Designing a nanobody against a lipocalin-like domain-containing protein

The target, a lipocalin-like domain-containing protein: MNFFGRSELAIKAAGIGAVLLFSVSASQAQSSGPFAGFEGAWTGTGTVSLSDGSTERIRCKADYKVAGTGLSLKQALHCASDSYKFDLTSDVTSQGERISGNWSETNRNIFGNVQGTAGGGQIEVFVEANGFAANLSLRTNGTKQTVQISSKGEIRGVNITMTKG

The starting binder, numbered sequentially rather than by an antibody scheme: QVQLVETGGGLVQPGGSLRLSCTASGFSLSDFPSYWVRQAPGKGLEWLSEINSNGDSTSYADSVKGRFTISRDNAKNTLYLQMNSLQPDDTAVYFCAKEDHSPDLGFIARIYWGQGTQVTVSS

Predicted starting complex, target first:
């Protein structure tokens, strides 16, 4: 049985969520931080690459709450494919070019750390929890974001193009 | 070997009731959320109901609220959907689905699907 239509409709994200770390402004001033301009709702599509060489289409929704100067981001992210889904929240801050924070999966009480760097519209972070690690590369240009996630294990890569609006 | 098997479908007259069962093997239903979903002829998938891992929170689509009840029996590792006041528009293949997780997936949940069971509401 082909489940493509099933997964797209059966996986309803009842809220809005994201763990995504975003471009940094070169400025460290109070009026502009690396998350400035992210506030709002974003949607995207992409692919999940598996260890067996197969791929699945993935769809995502994100809601970003940016604190004052763009130095703090609270996020909720919902993504789903035929065989995979996640619903995340994160709370990250920037100090200089350094990004740090935590992420949490709300349905299973699983959480971990976020660490990385941001500069020139590029965010590079490492996400970890006990038994799990992934590298995320995020490039933001206006209302478009490309997200590349790489990790080991069953899921090897996730590539998503997000659009604000 | 992770499997979900739905049973309890069949032909029923309008206004009738059916109880669907979804028995899991290879994992425990109490560890993760579970869902009921349907696909009517020529239509896309419709999410119907969800029960969380603890079993203390349930939710329903507006189209079935008040008529359908999701429940779980952890001792039998079985998810149920009690369907009352069935109408022809409820004719569909009904699937259960279940999240699963492993440490190497981190925040990502794997979804397992059952094979589906046909429900037909007709005079």
């Amino acid at each position: 049985m082909n489940f493509f239509g099933r997964s797209e409709l059966a996986i309803k994200a009842a809220g809005i969520g994201a763990v995504l770390l975003f471009s940094v402004s070169a400025s460290q001033a109070q009026s502009s931080g690396p998350f400035a301009g992210f506030e709002g709702a974003w949607t995207g599509t992409g692919t999940v690459s598996l260890s067996d060489g197969s791929t699945e289409r993935i769809r995502c929704k994100a809601d970003y709450k940016v604190a004052g100067t763009g130095l703090s981001l609270k996020q909720a992210l919902h993504c789903a494919s035929d065989s995979y889904k996640f619903d995340l929240t994160s709370d990250v801050t920037s100090q200089g070019e350094r990004i740090s924070g935590n992420w949490s999966e709300t349905n299973r009480n699983i959480f971990g750390n976020v660490q990385g760097t941001a500069g020139g519209g590029q965010i590079e972070v490492f996400v970890e929890a006990n038994g799990f690690a992934a590298n995320l590369s995020l490039r933001t240009n206006g209302t478009k974001q490309t997200v590349q996630i790489s990790s080991k294990g069953e899921i090897r890569g996730v590539n998503i193009t997000m659009t604000k609006g | 070997q992770v499997q979900l098997v739905e049973t309890g479908g069949g032909l029923v007259q309008p206004g009738g009731s059916l109880r669907l069962s979804c028995t899991a093997s290879g994992f425990s239903l109490s560890d993760f959320p579970s869902y009921w979903v349907r696909q009517a002829p020529g239509k896309g998938l419709e999410w119907l109901s969800e029960i969380n891992s603890n079993g203390d929170s349930t939710s329903y689509a507006d189209s079935v609220k008040g008529r359908f009840t999701i429940s779980r029996d952890n001792a039998k590792n079985t998810l149920y959907l009690q369907m009352n006041s069935l109408q022809p528009d409820d004719t569909a293949v009904y699937f259960c689905a279940k999240e699963d997780h492993s440490p190497d997936l981190g925040f990502i949940a794997r979804i397992y699907w059952g094979q589906g069971t046909q429900v037909t509401v007709s005079s």

All structures and binding outcomes here are predicted, not measured.

1. Does the H101Y/I108F mutant retain, exceed or fall short of the starting binder's predicted binding? Result: It exceeds it, and becomes the parent sequence for further replacements. In the binder's CDR3 loop, I108 lay against target Y84, F86 and I155. F108 trades Y84 for V158 and adds a backbone hydrogen bond to target R108. Binder Y101 still rests on R108 but lacks the histidine's hydrogen bond, and binder F107 loses contact with target E105. A larger ring plausibly suits the hydrophobic patch, though neither replacement is tested alone.

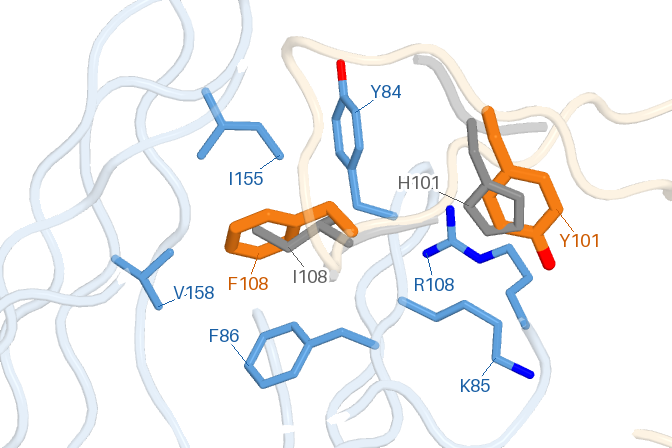
I108F and H101Y (old side chains gray, new orange) are shown with target F86, R108, I155 and V158 (blue). Only one of the repeated predictions is pictured each time, with dashes for its possible hydrogen bonds; the text goes by what most predictions agree on, which may be fewer bonds.

2. How does predicted affinity change with P103Y and A109Y? Result: It falls sharply, and the parent sequence stays. In CDR3, P103 only grazed target N130, G131 and F132, while A109 formed a backbone-to-backbone hydrogen bond with target K85. The mutant has no reliable placement, so it is only an inference that bulky tyrosines distort the loop.

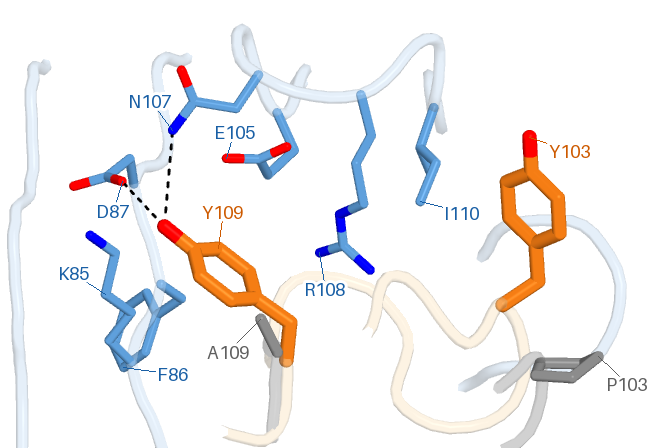
A109Y and P103Y are shown with target K85, F86 and R108.

3. Are P103L, R110P and I111H bad news for predicted binding? Result: Yes, very bad news, and no convincing complex emerges. Binder R110 lay against target Y84 and formed a salt bridge with E154. Binder I111 paired backbones with target S83 and covered S83 through K85. Proline removes a positive charge and may bend this paired stretch, while histidine makes it more polar.

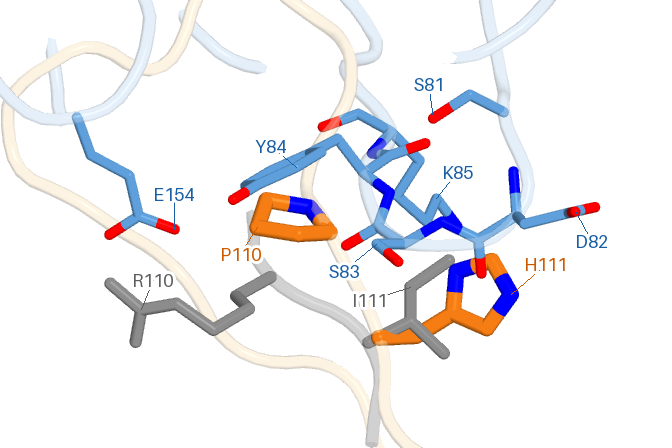
I111H and R110P are overlaid on the parent pose, with target S83, Y84 and E154.

4. Which word fits the predicted binding of the L29I/F32G/P33N/E99D mutant: stronger or weaker? Result: Stronger, and all four replacements join the parent sequence. The three CDR1 positions had no lasting target contact, and only N33 now brushes target N107. In CDR3, the shorter D99 keeps the packing and salt bridge with target K85. Binder F108 also gains target F132, and binder D104 no longer sits near the like-charged target E154. These indirect shifts may explain the gain.

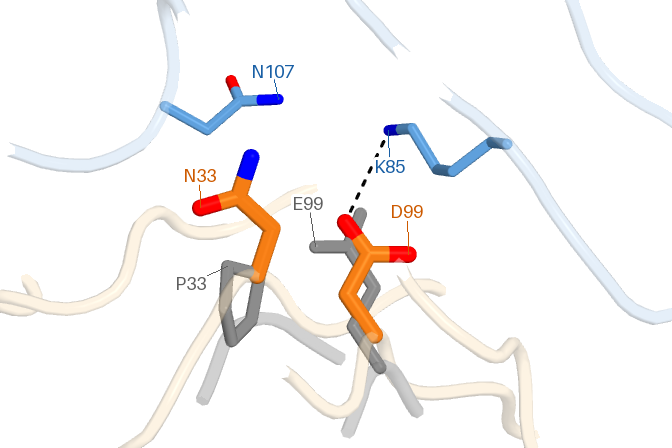
E99D and P33N are shown with target K85 and N107.

5. Is the N52R/N54R mutant predicted to be a weaker or stronger partner for the target? Result: Apparently neither, so the parent sequence stands. Neither CDR2 asparagine had a stable contact. R52 reaches target N107 with a hydrogen bond, while R54 stays unengaged. An extra bond need not bring a net gain.

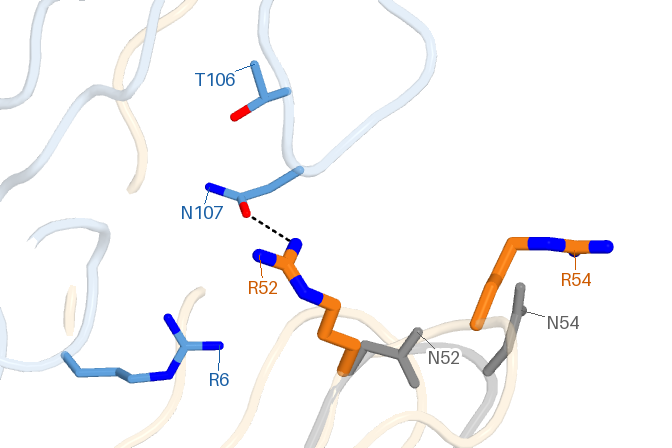
N52R and N54R appear with target T106 and N107, the parent overlaid on the mutant pose.

6. Is predicted binding impaired by Y35F, F107L and R110G? Result: Yes, severely, with no dependable binding geometry. In CDR1, Y35F removes the hydroxyl suited to the hydrogen bond with target K85. Binder F107 nestled among target F86, L88, W103, E105 and F132, a space leucine may fill poorly. R110G forfeits the salt bridge to target E154. Any of these could matter.

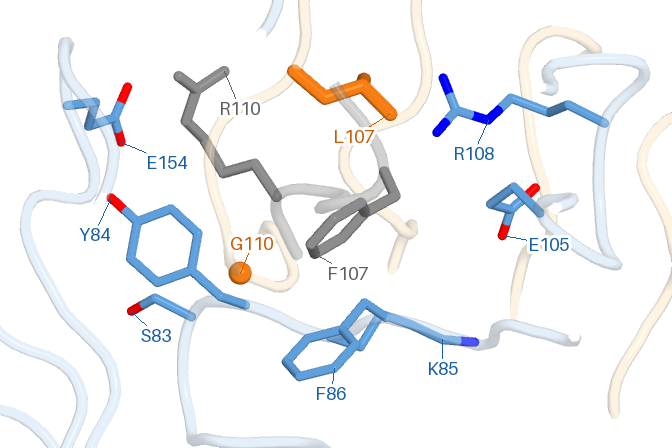
F107L and R110G are overlaid on the parent pose, with target Y84, F86 and E154.

7. Does the N33Q/P103A/F107L/R110L mutant retain, exceed or fall short of the parent sequence's predicted binding? Result: It falls far short and cannot be placed with confidence. Binder N33 and P103 made only glancing contacts, so the likelier causes are the loss of the F107 ring and of the R110 charge facing target E154.

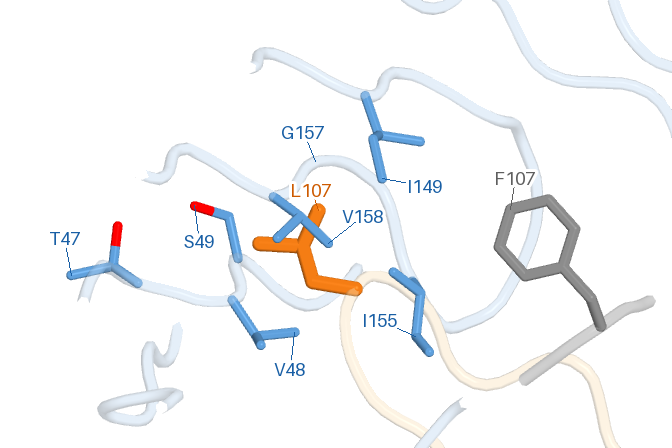
F107L is overlaid on the parent pose, with target I149, I155 and V158.

8. What happens to predicted affinity with S102T, F107L and F108M? Result: It falls steeply, leaving the complex uncertain. Binder S102 merely skimmed target R108, but the two phenylalanines together covered target F86, L88, W103, F132, I155 and V158. Leucine and methionine are also hydrophobic, which suggests that ring size and shape matter on this surface.

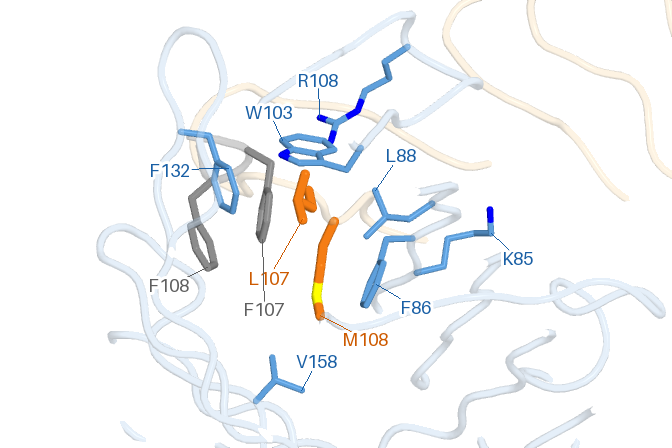
F107L and F108M are shown with target F86, L88, W103 and F132.

9. May I ask whether Y101V, S102D and G106E are bad news for predicted binding? Result: Yes, very bad; the mutant finds no settled position. Binder Y101 leaned on target R108, and the backbone of binder G106 hydrogen-bonded to that same arginine. Acidic residues might seem to suit an arginine, but the loop may need glycine's flexibility, and valine offers less surface than tyrosine.

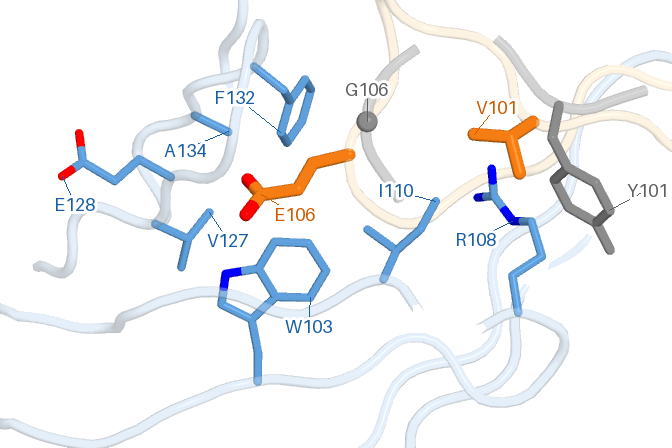
G106E and Y101V are overlaid on the parent pose, with target W103, R108 and F132.

10. Stronger or weaker: which describes predicted binding with N52R and D104K? Result: Neither; it is about equal, and the replacements are not kept. Binder R52 gains hydrogen bonds to target N107 and the T106 backbone. In CDR3, K104 grazes target G131 and F132 just as the aspartate did, which may be why reversing the charge is tolerated.

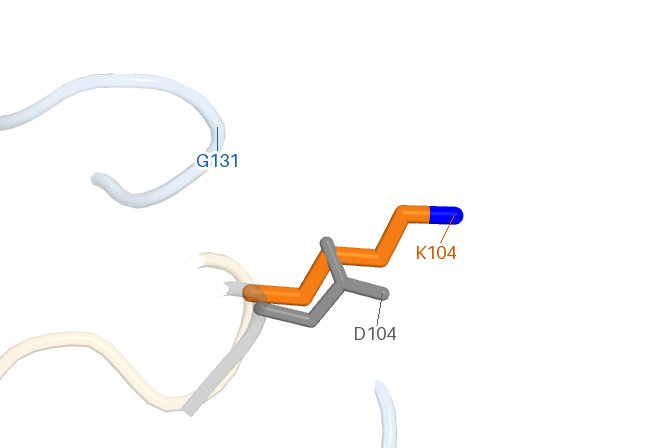
D104K is shown with target G131.

11. Is the Y101W/L105R/G106E/R110K mutant a weaker or stronger predicted partner? Result: Much weaker, it appears, with no trustworthy complex. Binder L105 rested on target E154 and I155. It and G106 now become charged, right beside the phenylalanine pair, which may disfavor burial of the loop. Y101W and R110K keep their chemical class but could also contribute.

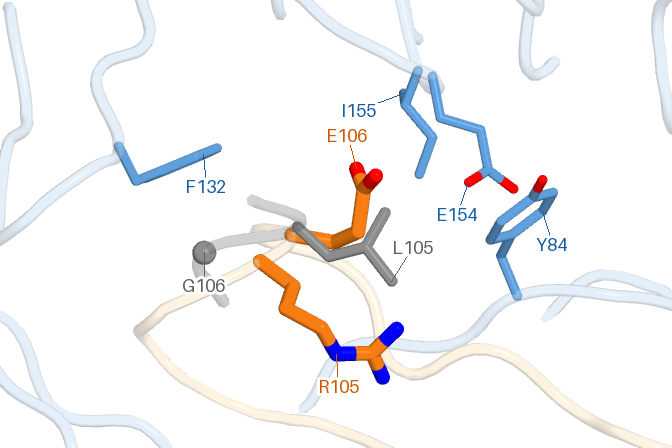
G106E and L105R are overlaid on the parent pose, with target F132, E154 and I155.

12. Do Y101R, P103Y and G106R impair predicted binding? Result: Yes, greatly, and the binder's placement is unresolved. Two binder positions that touched target R108 now share its positive charge, so repulsion is plausible. Losing both a proline and a glycine could also reshape CDR3.

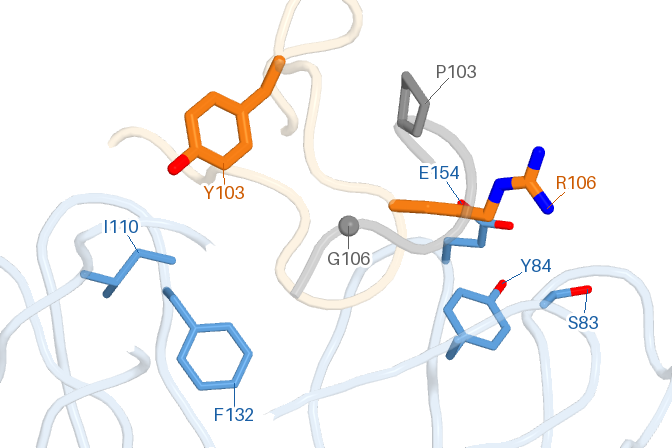
G106R and P103Y are shown with target Y84, F132 and E154.

13. With G106Y, F107S, F108Y and I111T, does predicted binding match, exceed or fall short of the parent sequence's? Result: It falls far short, with no credible fit. Binder S107 lacks the ring that met target W103, Y108 adds a hydroxyl at a hydrophobic patch, and T111 offers less to target S83 through K85. Lost nonpolar packing is a likely cause, perhaps compounded by replacing glycine.

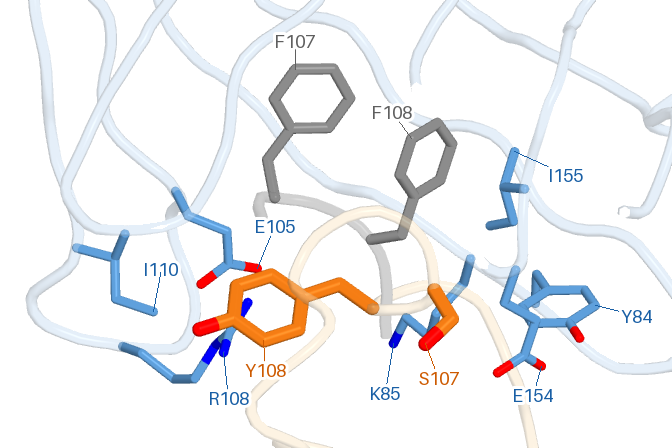
F108Y and F107S are overlaid on the parent pose, with target Y84, R108 and I155.

14. How does predicted affinity respond to N52R, G55D and D100Y? Result: It rises, and all three enter the parent sequence. Binder R52 again hydrogen-bonds to target N107 and the T106 backbone, and binder F107 gains target A134. Yet N52R brought no net gain in mutants 5 and 10, and binder positions 55 (CDR2) and 100 (CDR3) have no stable target contact before or after. The contacts do not fully explain this improvement.

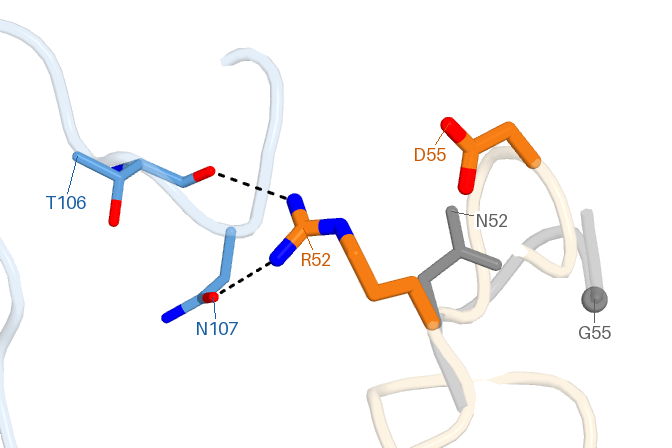
N52R and G55D appear with target T106 and N107, the parent overlaid on the mutant pose.

15. Would Y35E and Y101Q be bad news for predicted binding? Result: Yes, bad news, and neither is kept. Binder E35 exchanges a hydrogen bond with target K85 for a salt bridge, and Q101 touches target I110 as well as R108. However, binder R52 loses both hydrogen bonds and F107 loses target A134. These losses elsewhere may outweigh the local gains.

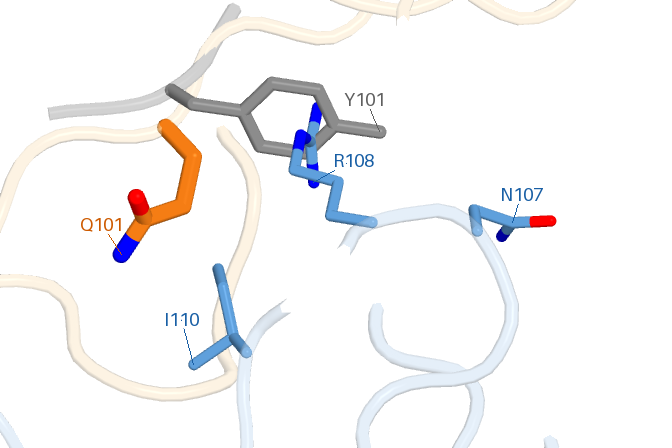
Y101Q is shown with target N107, R108 and I110.

16. Which word suits the Y101F/F108H mutant's predicted binding: stronger or weaker? Result: Far weaker, with no well-defined complex. Binder F108 lay among target F86, F132, I155 and V158, where a smaller, polar histidine probably fits badly. Y101F keeps a ring for target R108 and looks milder, but its effect is not isolated.

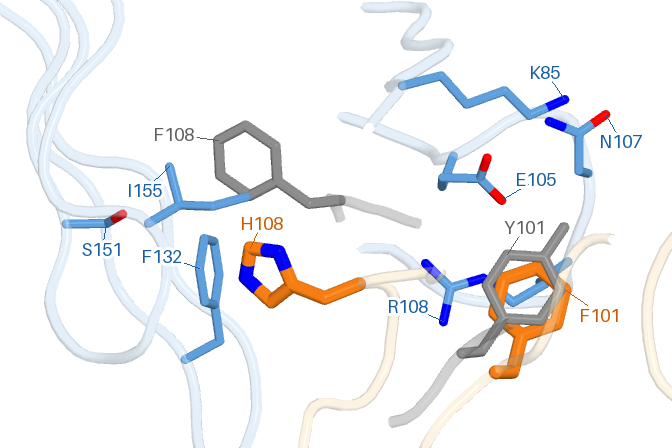
F108H and Y101F are overlaid on the parent pose, with target R108, F132 and I155.

Mutant 14 is the best overall, carrying L29I, F32G, P33N, N52R, G55D, E99D, D100Y, H101Y and I108F. Its predicted binding is far better than the starting binder's, though its modelled interface is only moderately certain.

Final sequence: QVQLVETGGGLVQPGGSLRLSCTASGFSISDGNSYWVRQAPGKGLEWLSEIRSNDDSTSYADSVKGRFTISRDNAKNTLYLQMNSLQPDDTAVYFCAKDYYSPDLGFFARIYWGQGTQVTVSS

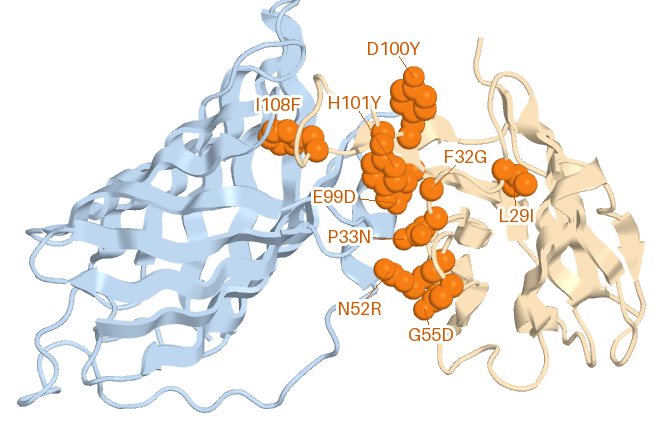
The final complex shows the target in pale blue and the binder in pale orange, with side chains changed from the start as orange spheres.

For this target, the predictions favor phenylalanines at binder positions 107 and 108, covering the hydrophobic surface around target F86 and F132. Beside them, they favor a flexible G106 and an aromatic Y101 engaging target R108. Binder A109 and I111 pair backbones with target K85 and S83, while the positive R110 meets target E154. Target K85 is also served by the binder's Y35 and acidic D99, and target N107 by the polar N33 and R52.

The predictions disfavor mutants that shrink or add polarity to the phenylalanine pair, or that replace binder P103, G106 or R110. Because those replacements always come with others, each warning applies more firmly to the combination than to a single position.